User: The target is the antitoxin Xre/MbcA/ParS-like toxin-binding domain-containing protein from the Pseudomonas syringae group.

Target sequence: MVASERVDRVAIIASHALRVLETPERAGKWLITRNTALGGHTPLHLCDTAIGSAQVHQALEACVRT

Starting nanobody binder, numbered sequentially: QVQLVESGGGVVQPGRSLRLSCAASGSTGGIVLMGWYRQAPGKQRELVASITSRGTDINYADSVKGRFTISRDNSKNTMYLQMNSLKPEDTAVYYCYAINVPEDGEYDDGRPSYWGQGTQVTVSS

Structure prediction before any mutation:
Amino acid sequence: MVASERVDRVAIIASHALRVLETPERAGKWLITRNTALGGHTPLHLCDTAIGSAQVHQALEACVRT
Amino acid sequence: QVQLVESGGGVVQPGRSLRLSCAASGSTGGIVLMGWYRQAPGKQRELVASITSRGTDINYADSVKGRFTISRDNSKNTMYLQMNSLKPEDTAVYYCYAINVPEDGEYDDGRPSYWGQGTQVTVSS
């Protein structure tokens, strides 16, 4: 797995988070904050893998409904 | 620390074009996303466009799709917004922003986001 794939996953998650959370400040903070819906992991940590990234995308979609 | 500096705003007639620039300087290695917001008088700030640091994902507000194009020149750490077919409704202060996510998740000497000073775009006959 190359480092550019992780960079791309983090950037795409940041873009998704911005659309959901509405401000760059909230999006940036959310990415580094431990999240109970993510098993206590940070979204940033989960971006180490494609599967983790999919979980992060799903968590962001759940924020829209709540 | 990161500094964002916008330029390229002005007064133009409807149907004309402008190109905005946003130059980033400082400790830019943690920037993962940049883009543009705009705020018209008496209205809420609106997300206009975003682009990932490597240019792999680009998003636009529906109101500007097909008319505005966001791009990056990584050799200059500069982001651009080409605004074509401008309408009076595009009149606003346009702000460059960046989302900063340090690799280790710690904001020792930085912040989660940075903003430029804003540049006025006025579309009027």

Expert: All structures and outcomes here are a structural model's predictions, plausible but unverified by measurement.

User: The first step changes the binder's CDR3: isoleucine 99 to tryptophan and tyrosine 107 to glutamine. Ile99 contacts target Leu18 and Pro24, and Tyr107 target Ile32. Does this weaken predicted binding?

Expert: Yes, greatly. Trp99 meets target Ala14, Gly28 and Leu31, Gln107 makes no lasting contact, and the binder shifts, losing its Tyr37 hydrogen bond to the backbone of target Glu22. The bulky indole may displace it.

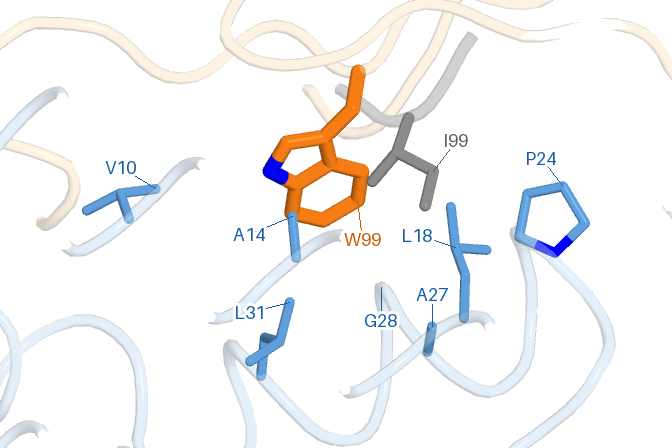
Isoleucine 99 to tryptophan near target Leu18, Pro24 and Leu31, with the old side chain gray, the new orange and the target blue. Here and below, any dashes link polar atoms that lie close in one sampled model; the text counts only contacts that most of the models share.

User: Is predicted binding worse or better with arginine 54 to asparagine in CDR2 and alanine 98 to leucine in CDR3? Arg54 touches target Val7 and forms a salt bridge with Asp8; Ala98 has no stable contact.

Expert: Worse, most likely. Asn54 hydrogen-bonds to target Asp8, and Leu98 adds no contact. A neutral amide probably replaces the charge pair poorly, though either edit could be responsible.

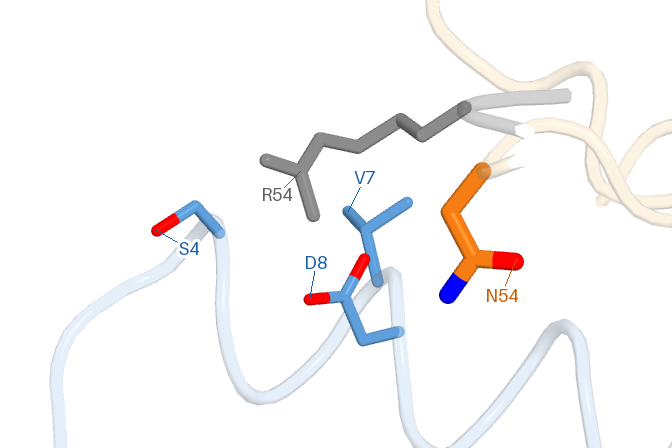
Arginine 54 to asparagine near target Val7 and Asp8.

User: In CDR3, Gly105 grazes target Ile32 and Leu44, and Pro112 rests on target Gly28. Do glycine 105 to aspartate and proline 112 to leucine strengthen predicted binding?

Expert: No, it gets weaker. Asp105 hydrogen-bonds to target His45 and Leu112 adds target Ile32, so these contacts do not explain the decline. Losing glycine's flexibility might strain the loop.

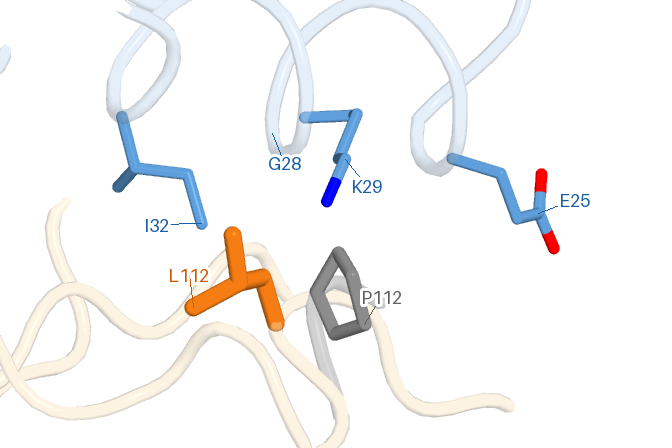
Proline 112 to leucine near target Gly28 and Ile32.

User: Thr56 in CDR2 brushes target Asp8, and Ser113 in CDR3 touches target Pro24. Do threonine 56 to leucine and serine 113 to tyrosine weaken predicted binding?

Expert: No, it looks unaffected. Leu56 lies against target Asp8, and Tyr113 adds target Glu25. Greasy surfaces probably gain little beside these acidic side chains.

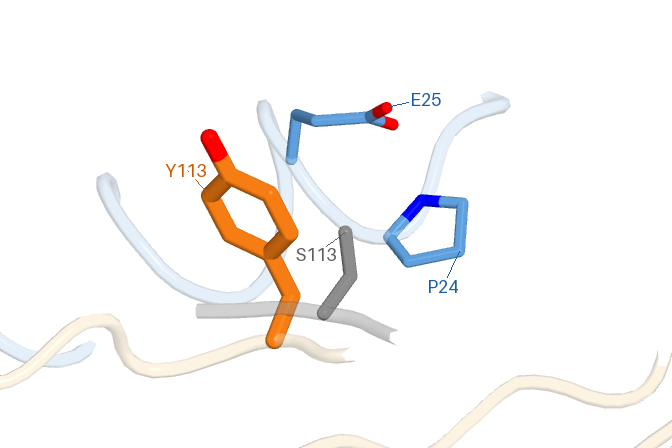
Serine 113 to tyrosine near target Pro24 and Glu25.

User: And serine 113 to alanine alone, again beside target Pro24: is predicted binding worse or better?

Expert: Better, most likely, and this becomes the parent. Ala113 touches target Pro24 and Glu25, while binder Val101 gains target Leu31. A methyl may fit snugly against the proline ring without burying a hydroxyl.

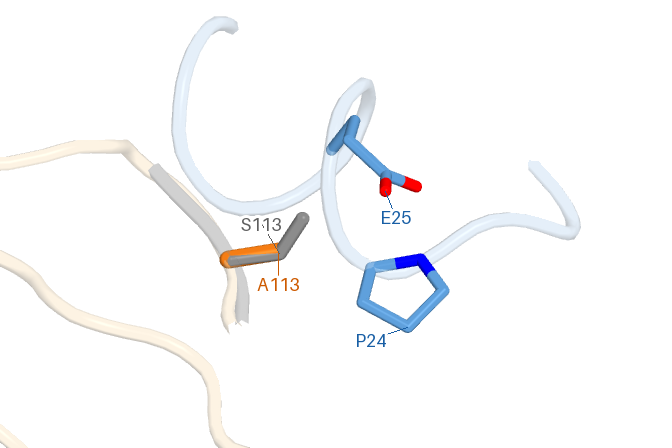
Serine 113 to alanine near target Pro24 and Glu25.

User: Thr52 in CDR2 sits against target Ala11, and Ala113 against target Pro24 and Glu25. Do threonine 52 to isoleucine and alanine 113 to lysine strengthen predicted binding?

Expert: No, it gets much weaker. The model cannot place the binder reliably, so new contacts are unknown. Either edit could disturb a close fit.

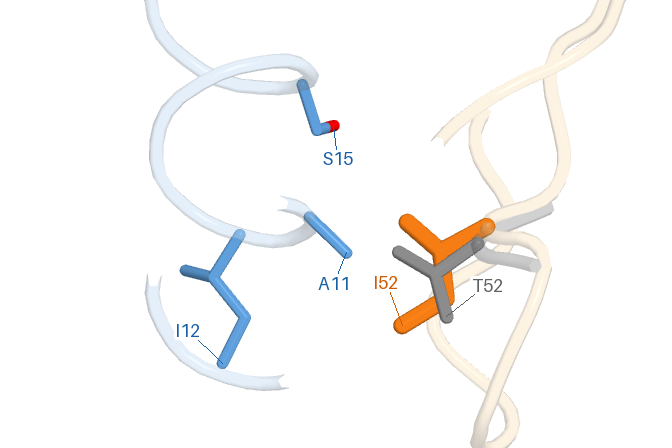
Threonine 52 to isoleucine near target Ala11, Ile12 and Ser15.

User: Val101 in CDR3 contacts target Leu31 and Leu44. Does valine 101 to isoleucine weaken predicted binding?

Expert: No, it looks unaffected, so valine stays. Ile101 keeps both contacts and adds target Val10, Gly28 and Ile32. This hydrophobic patch seems to accept the extra carbon without rewarding it.

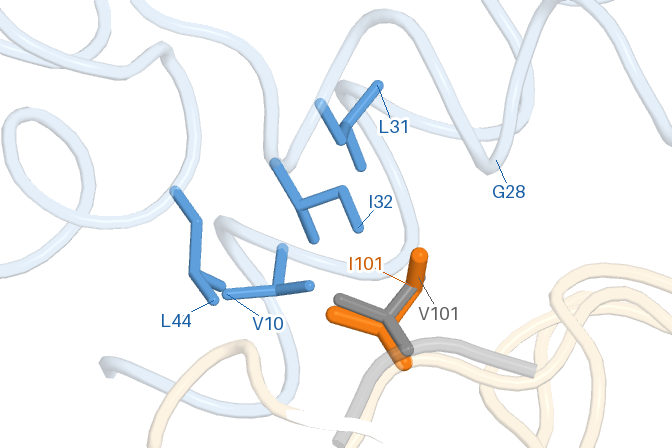
Valine 101 to isoleucine near target Val10, Leu31 and Leu44.

User: Asp108 in CDR3 has no lasting target contact. Is predicted binding worse or better with aspartate 108 to proline?

Expert: Worse, most likely. Pro108 also stays clear, but binder Val101 loses target Leu31. Proline restricts the backbone, which may reshape the loop unfavorably in this parent.

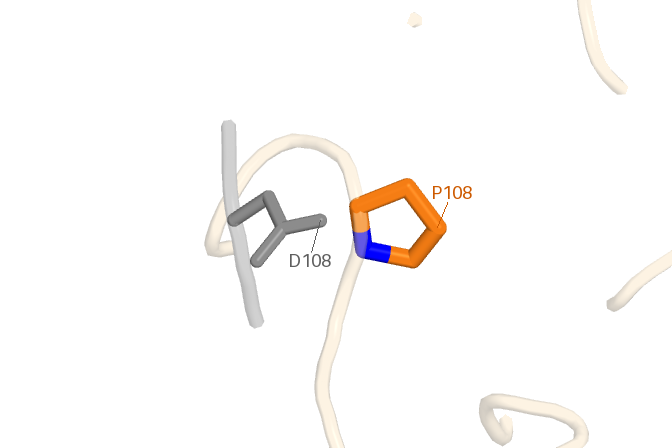
Aspartate 108 to proline, with no target residue close enough to draw.

User: Ser50 in CDR2 skims target Ser15, and Tyr97 in CDR3 lies against target Leu18 and Pro24. Do serine 50 to leucine and tyrosine 97 to aspartate strengthen predicted binding?

Expert: No, it gets far weaker. The binder docks differently, with Leu50 on target Ile32 and Asp97 out of contact. A charge probably suits the nonpolar Leu18 and Pro24 patch badly, and leucine may add crowding.

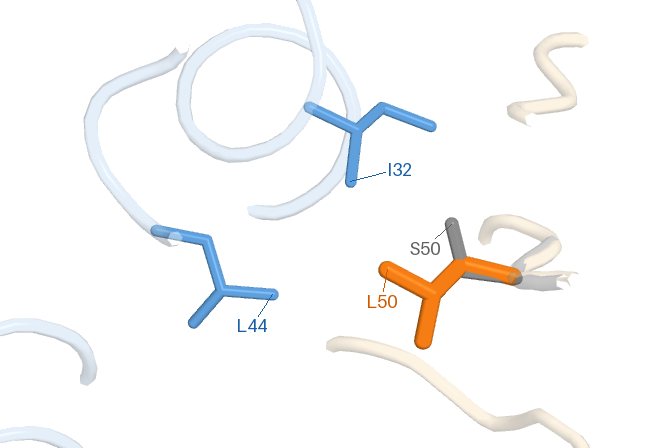
Serine 50 to leucine near target Ile32 and Leu44, with the old binder overlaid on the new pose.

User: Do aspartate 57 to methionine in CDR2 and tyrosine 97 to proline weaken predicted binding? In the parent, Asp57 touches target Ile12, and Tyr97 target Leu18 and Pro24.

Expert: No, it looks unaffected, and neither edit is kept. Met57 still touches target Ile12, and Pro97 retains only Pro24. The aromatic ring seems dispensable, unless methionine offsets its loss.

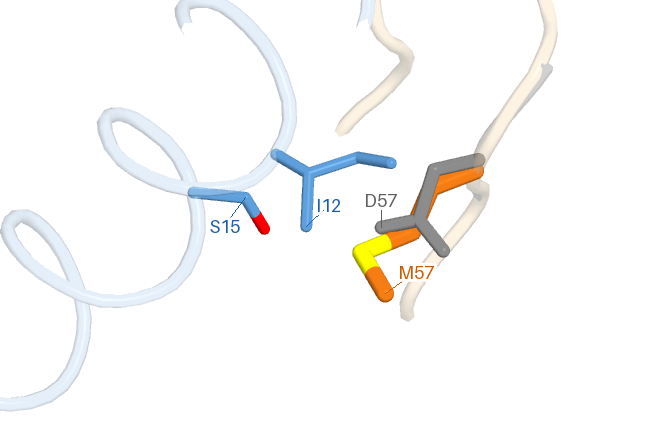
Aspartate 57 to methionine near target Ile12 and Ser15.

User: Back at Thr52, against target Ala11, is predicted binding worse or better with threonine 52 to leucine?

Expert: Worse, most likely. Leu52 reaches target Ala11 and Ile12, but binder Leu33 loses target Ala14. Replacing the small polar side chain may unsettle how the binder sits on this helix.

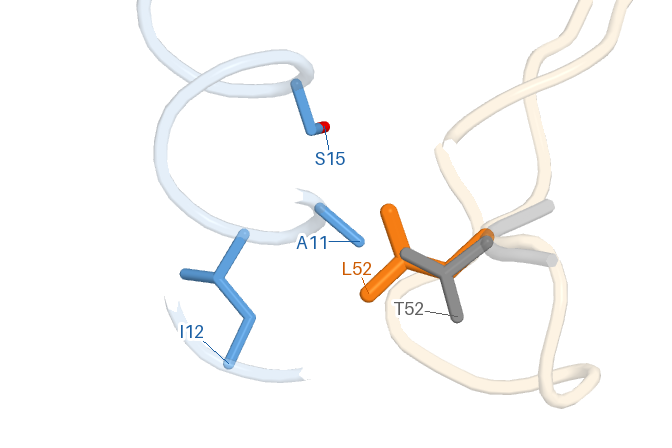
Threonine 52 to leucine near target Ala11 and Ile12.

User: Asn59 in CDR2 hydrogen-bonds to target Ser15, and Ile99 contacts target Leu18 and Pro24. Do asparagine 59 to leucine and isoleucine 99 to tryptophan strengthen predicted binding?

Expert: No, it gets much weaker. Leu59 gives up the hydrogen bond and touches target Arg19, while Trp99 moves to target Ala14, Ala27, Gly28 and Leu31. Both tryptophan variants fare badly, suggesting excess bulk, though neither isolates it.

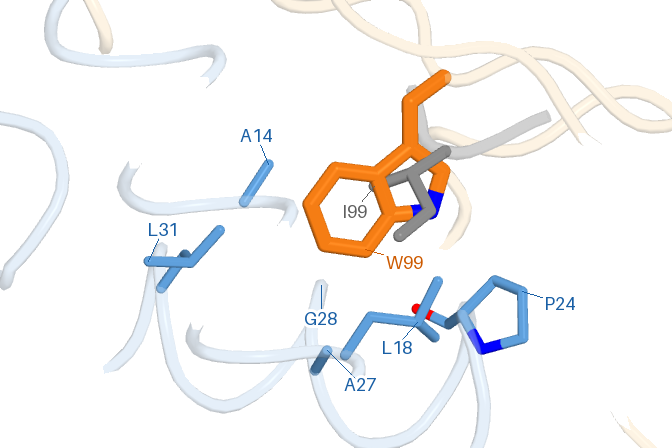
Isoleucine 99 to tryptophan near target Leu18, Ala27 and Leu31.

User: Leu33 in CDR1 covers target Ala14, Ser15 and Leu18, and Arg54 meets target Val7 and Asp8. Do leucine 33 to isoleucine and arginine 54 to leucine weaken predicted binding?

Expert: Yes, they do. Ile33 no longer reaches target Leu18, and Leu54 touches target Asp8 without a salt bridge. Both the earlier branching and the missing charge could contribute.

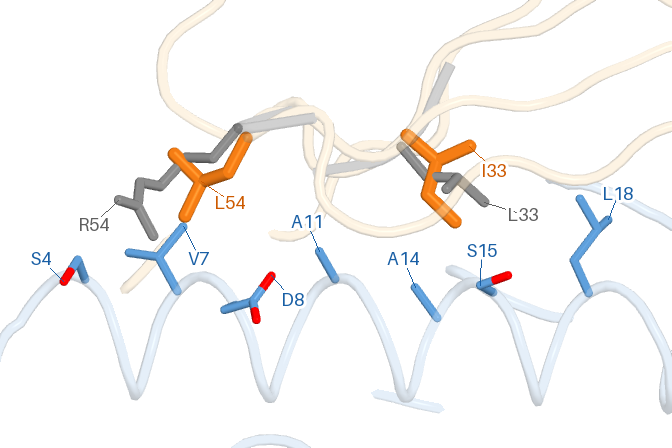
Leucine 33 to isoleucine and arginine 54 to leucine near target Asp8, Ala14 and Leu18.

User: Is predicted binding worse or better with leucine 33 to phenylalanine and proline 112 to asparagine? Leu33 has those same three partners, and Pro112 rests on target Gly28.

Expert: Far worse, most likely. No trustworthy arrangement of the complex emerges. The ring may be too large against the target helix, but asparagine could share the blame.

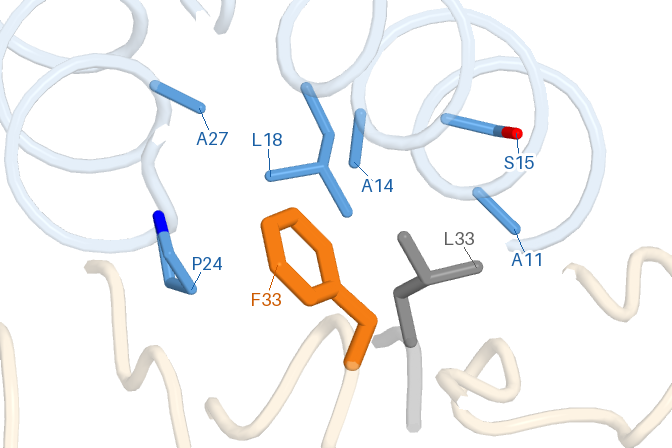
Leucine 33 to phenylalanine near target Ala14, Ser15 and Leu18.

User: Does valine 101 to arginine, where valine contacts target Leu31 and Leu44, strengthen predicted binding?

Expert: No, it gets weaker. Arg101 leaves both leucines, touches target Val10 and comes close to target Arg6. Charge repulsion and lost hydrophobic packing probably both count against it.

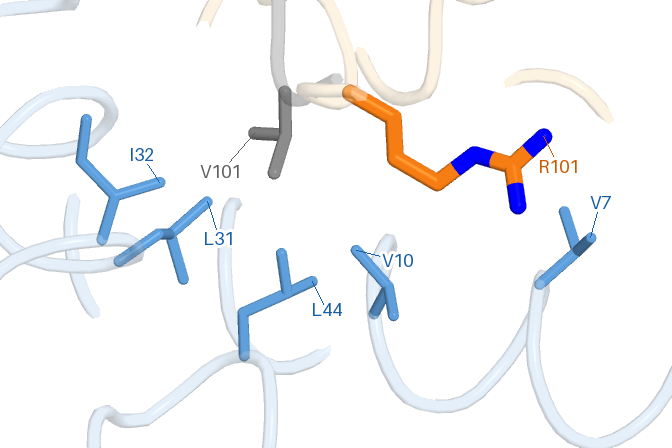
Valine 101 to arginine near target Val10, Leu31 and Leu44.

User: Ser53 in CDR2 grazes target Val7, and Pro112 sits on target Gly28. Do serine 53 to valine and proline 112 to threonine weaken predicted binding?

Expert: No, they strengthen it, and both enter the parent. Val53 remains marginal, while Thr112 touches target Gly28 and Ile32 and hydrogen-bonds to the Lys29 backbone. Binder Asp57 gains a salt bridge with target Arg19. These polar links may outweigh some lost packing on target Leu18 and Leu31, though the two edits' effects cannot be separated.

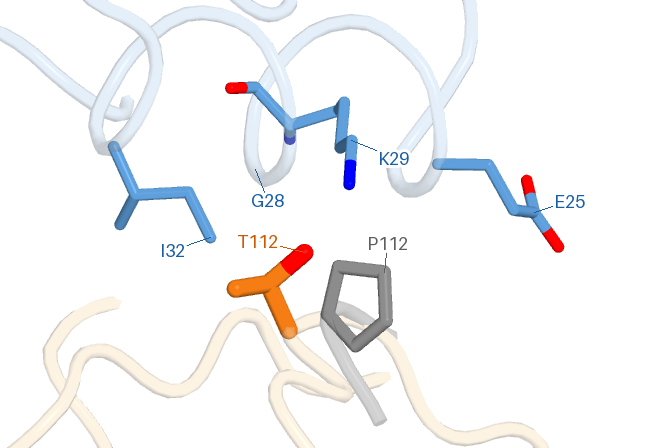
Proline 112 to threonine near target Gly28, Lys29 and Ile32.

User: Ala113 touches target Pro24 and Glu25. Is predicted binding worse or better with alanine 113 to valine?

Expert: Worse, most likely. Val113 keeps both contacts, but neighboring Thr112 loses its hydrogen bond to target Lys29. Branching next to the backbone may nudge the loop out of position.

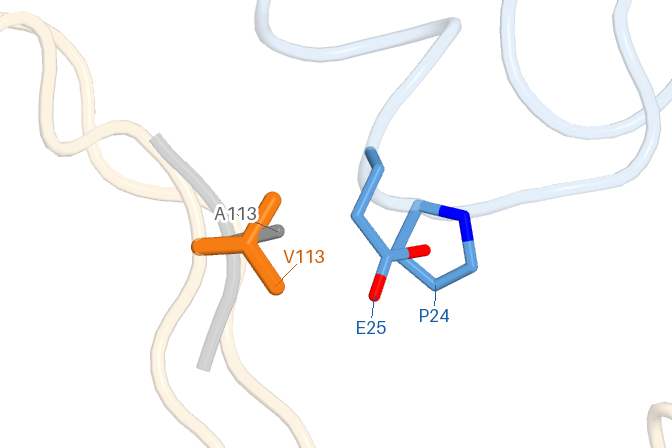
Alanine 113 to valine near target Pro24 and Glu25.

User: Does threonine 52 to valine, where threonine meets target Ala11, strengthen predicted binding?

Expert: No, it gets far weaker. Val52 still touches target Ala11, so the contacts offer no explanation. Valine nearly matches threonine in shape, which suggests the hydroxyl matters and fits the leucine and isoleucine results.

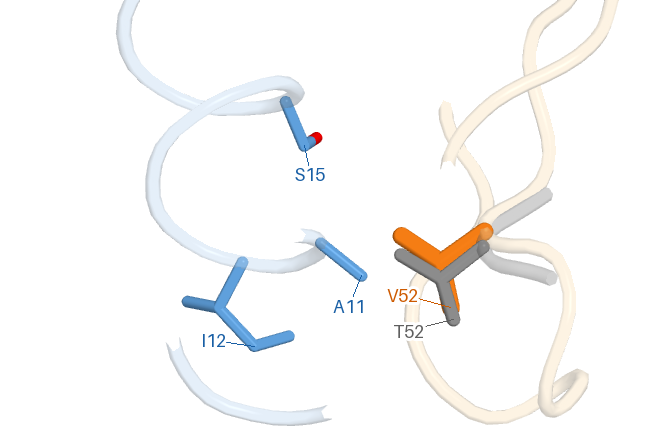
Threonine 52 to valine near target Ala11 and Ser15.

User: Tyr97 lies against target Leu18 and Pro24, and Asp108 has no stable contact. Do tyrosine 97 to isoleucine and aspartate 108 to proline weaken predicted binding?

Expert: No, they strengthen it, and both are kept. Ile97 touches target Pro24, and Pro108 stays clear. Binder Leu47 regains target Leu18, and binder Tyr107 meets target Ile32. A compact hydrophobic residue may let the surfaces settle together. Pro108 alone hurts an earlier parent, so either isoleucine compensates or proline's effect depends on its surroundings.

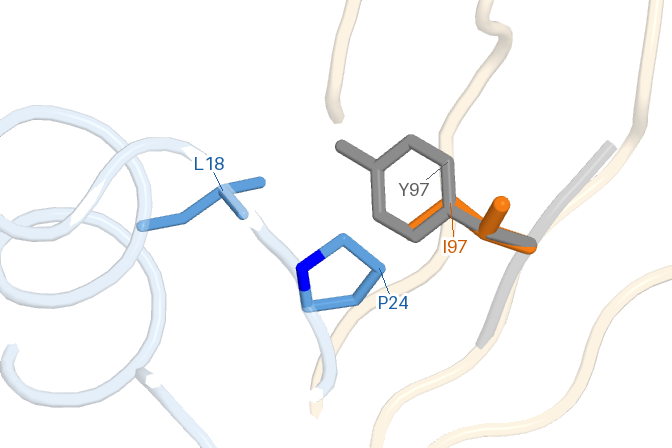
Tyrosine 97 to isoleucine near target Leu18 and Pro24.

User: Which design is best overall?

Expert: This last one, predicted to bind far better than the start, with a confidently modelled interface. It carries serine 53 to valine, tyrosine 97 to isoleucine, aspartate 108 to proline, proline 112 to threonine and serine 113 to alanine.

Final sequence: QVQLVESGGGVVQPGRSLRLSCAASGSTGGIVLMGWYRQAPGKQRELVASITVRGTDINYADSVKGRFTISRDNSKNTMYLQMNSLKPEDTAVYYCIAINVPEDGEYPDGRTAYWGQGTQVTVSS

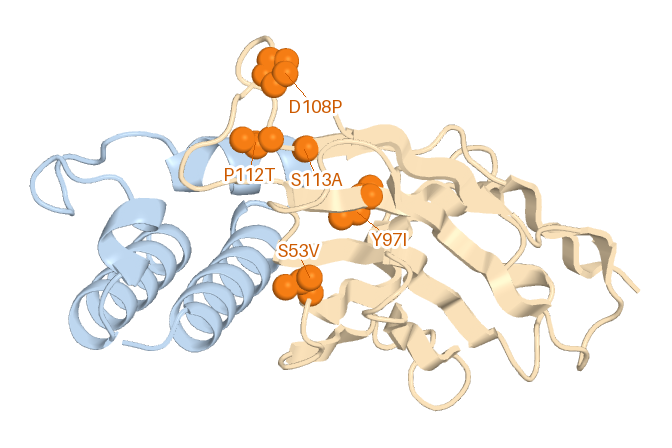
The final complex, with the target pale blue, the binder pale orange and side chains that differ from the start as orange spheres.

User: What does this target want from a binder?

Expert: The predictions favor moderately sized nonpolar side chains on its helices: binder Leu33 on target Ala14 and Leu18, Ile97 and Ile99 on target Pro24, Ala113 beside them, and valine or isoleucine at 101 near target Leu44. Framework residues contribute too, with Leu47 on target Leu18, and Tyr37 and Trp115 flanking target Pro24 and hydrogen-bonding to Glu22 and Glu25.

They also favor well-placed polar groups: binder Thr52 by target Ala11, Arg54 paired with target Asp8, Asp57 and Asn59 at target Ser15 and Arg19, and Thr112 reaching the target's Lys29 backbone.

Single edits argue against purely hydrophobic replacements for binder Thr52, arginine at 101 and valine at 113. Paired edits, less conclusively, argue against large rings at 33 or 99, aspartate at 97 and losing the charge at 54. Extra contacts alone do not reliably improve predicted binding.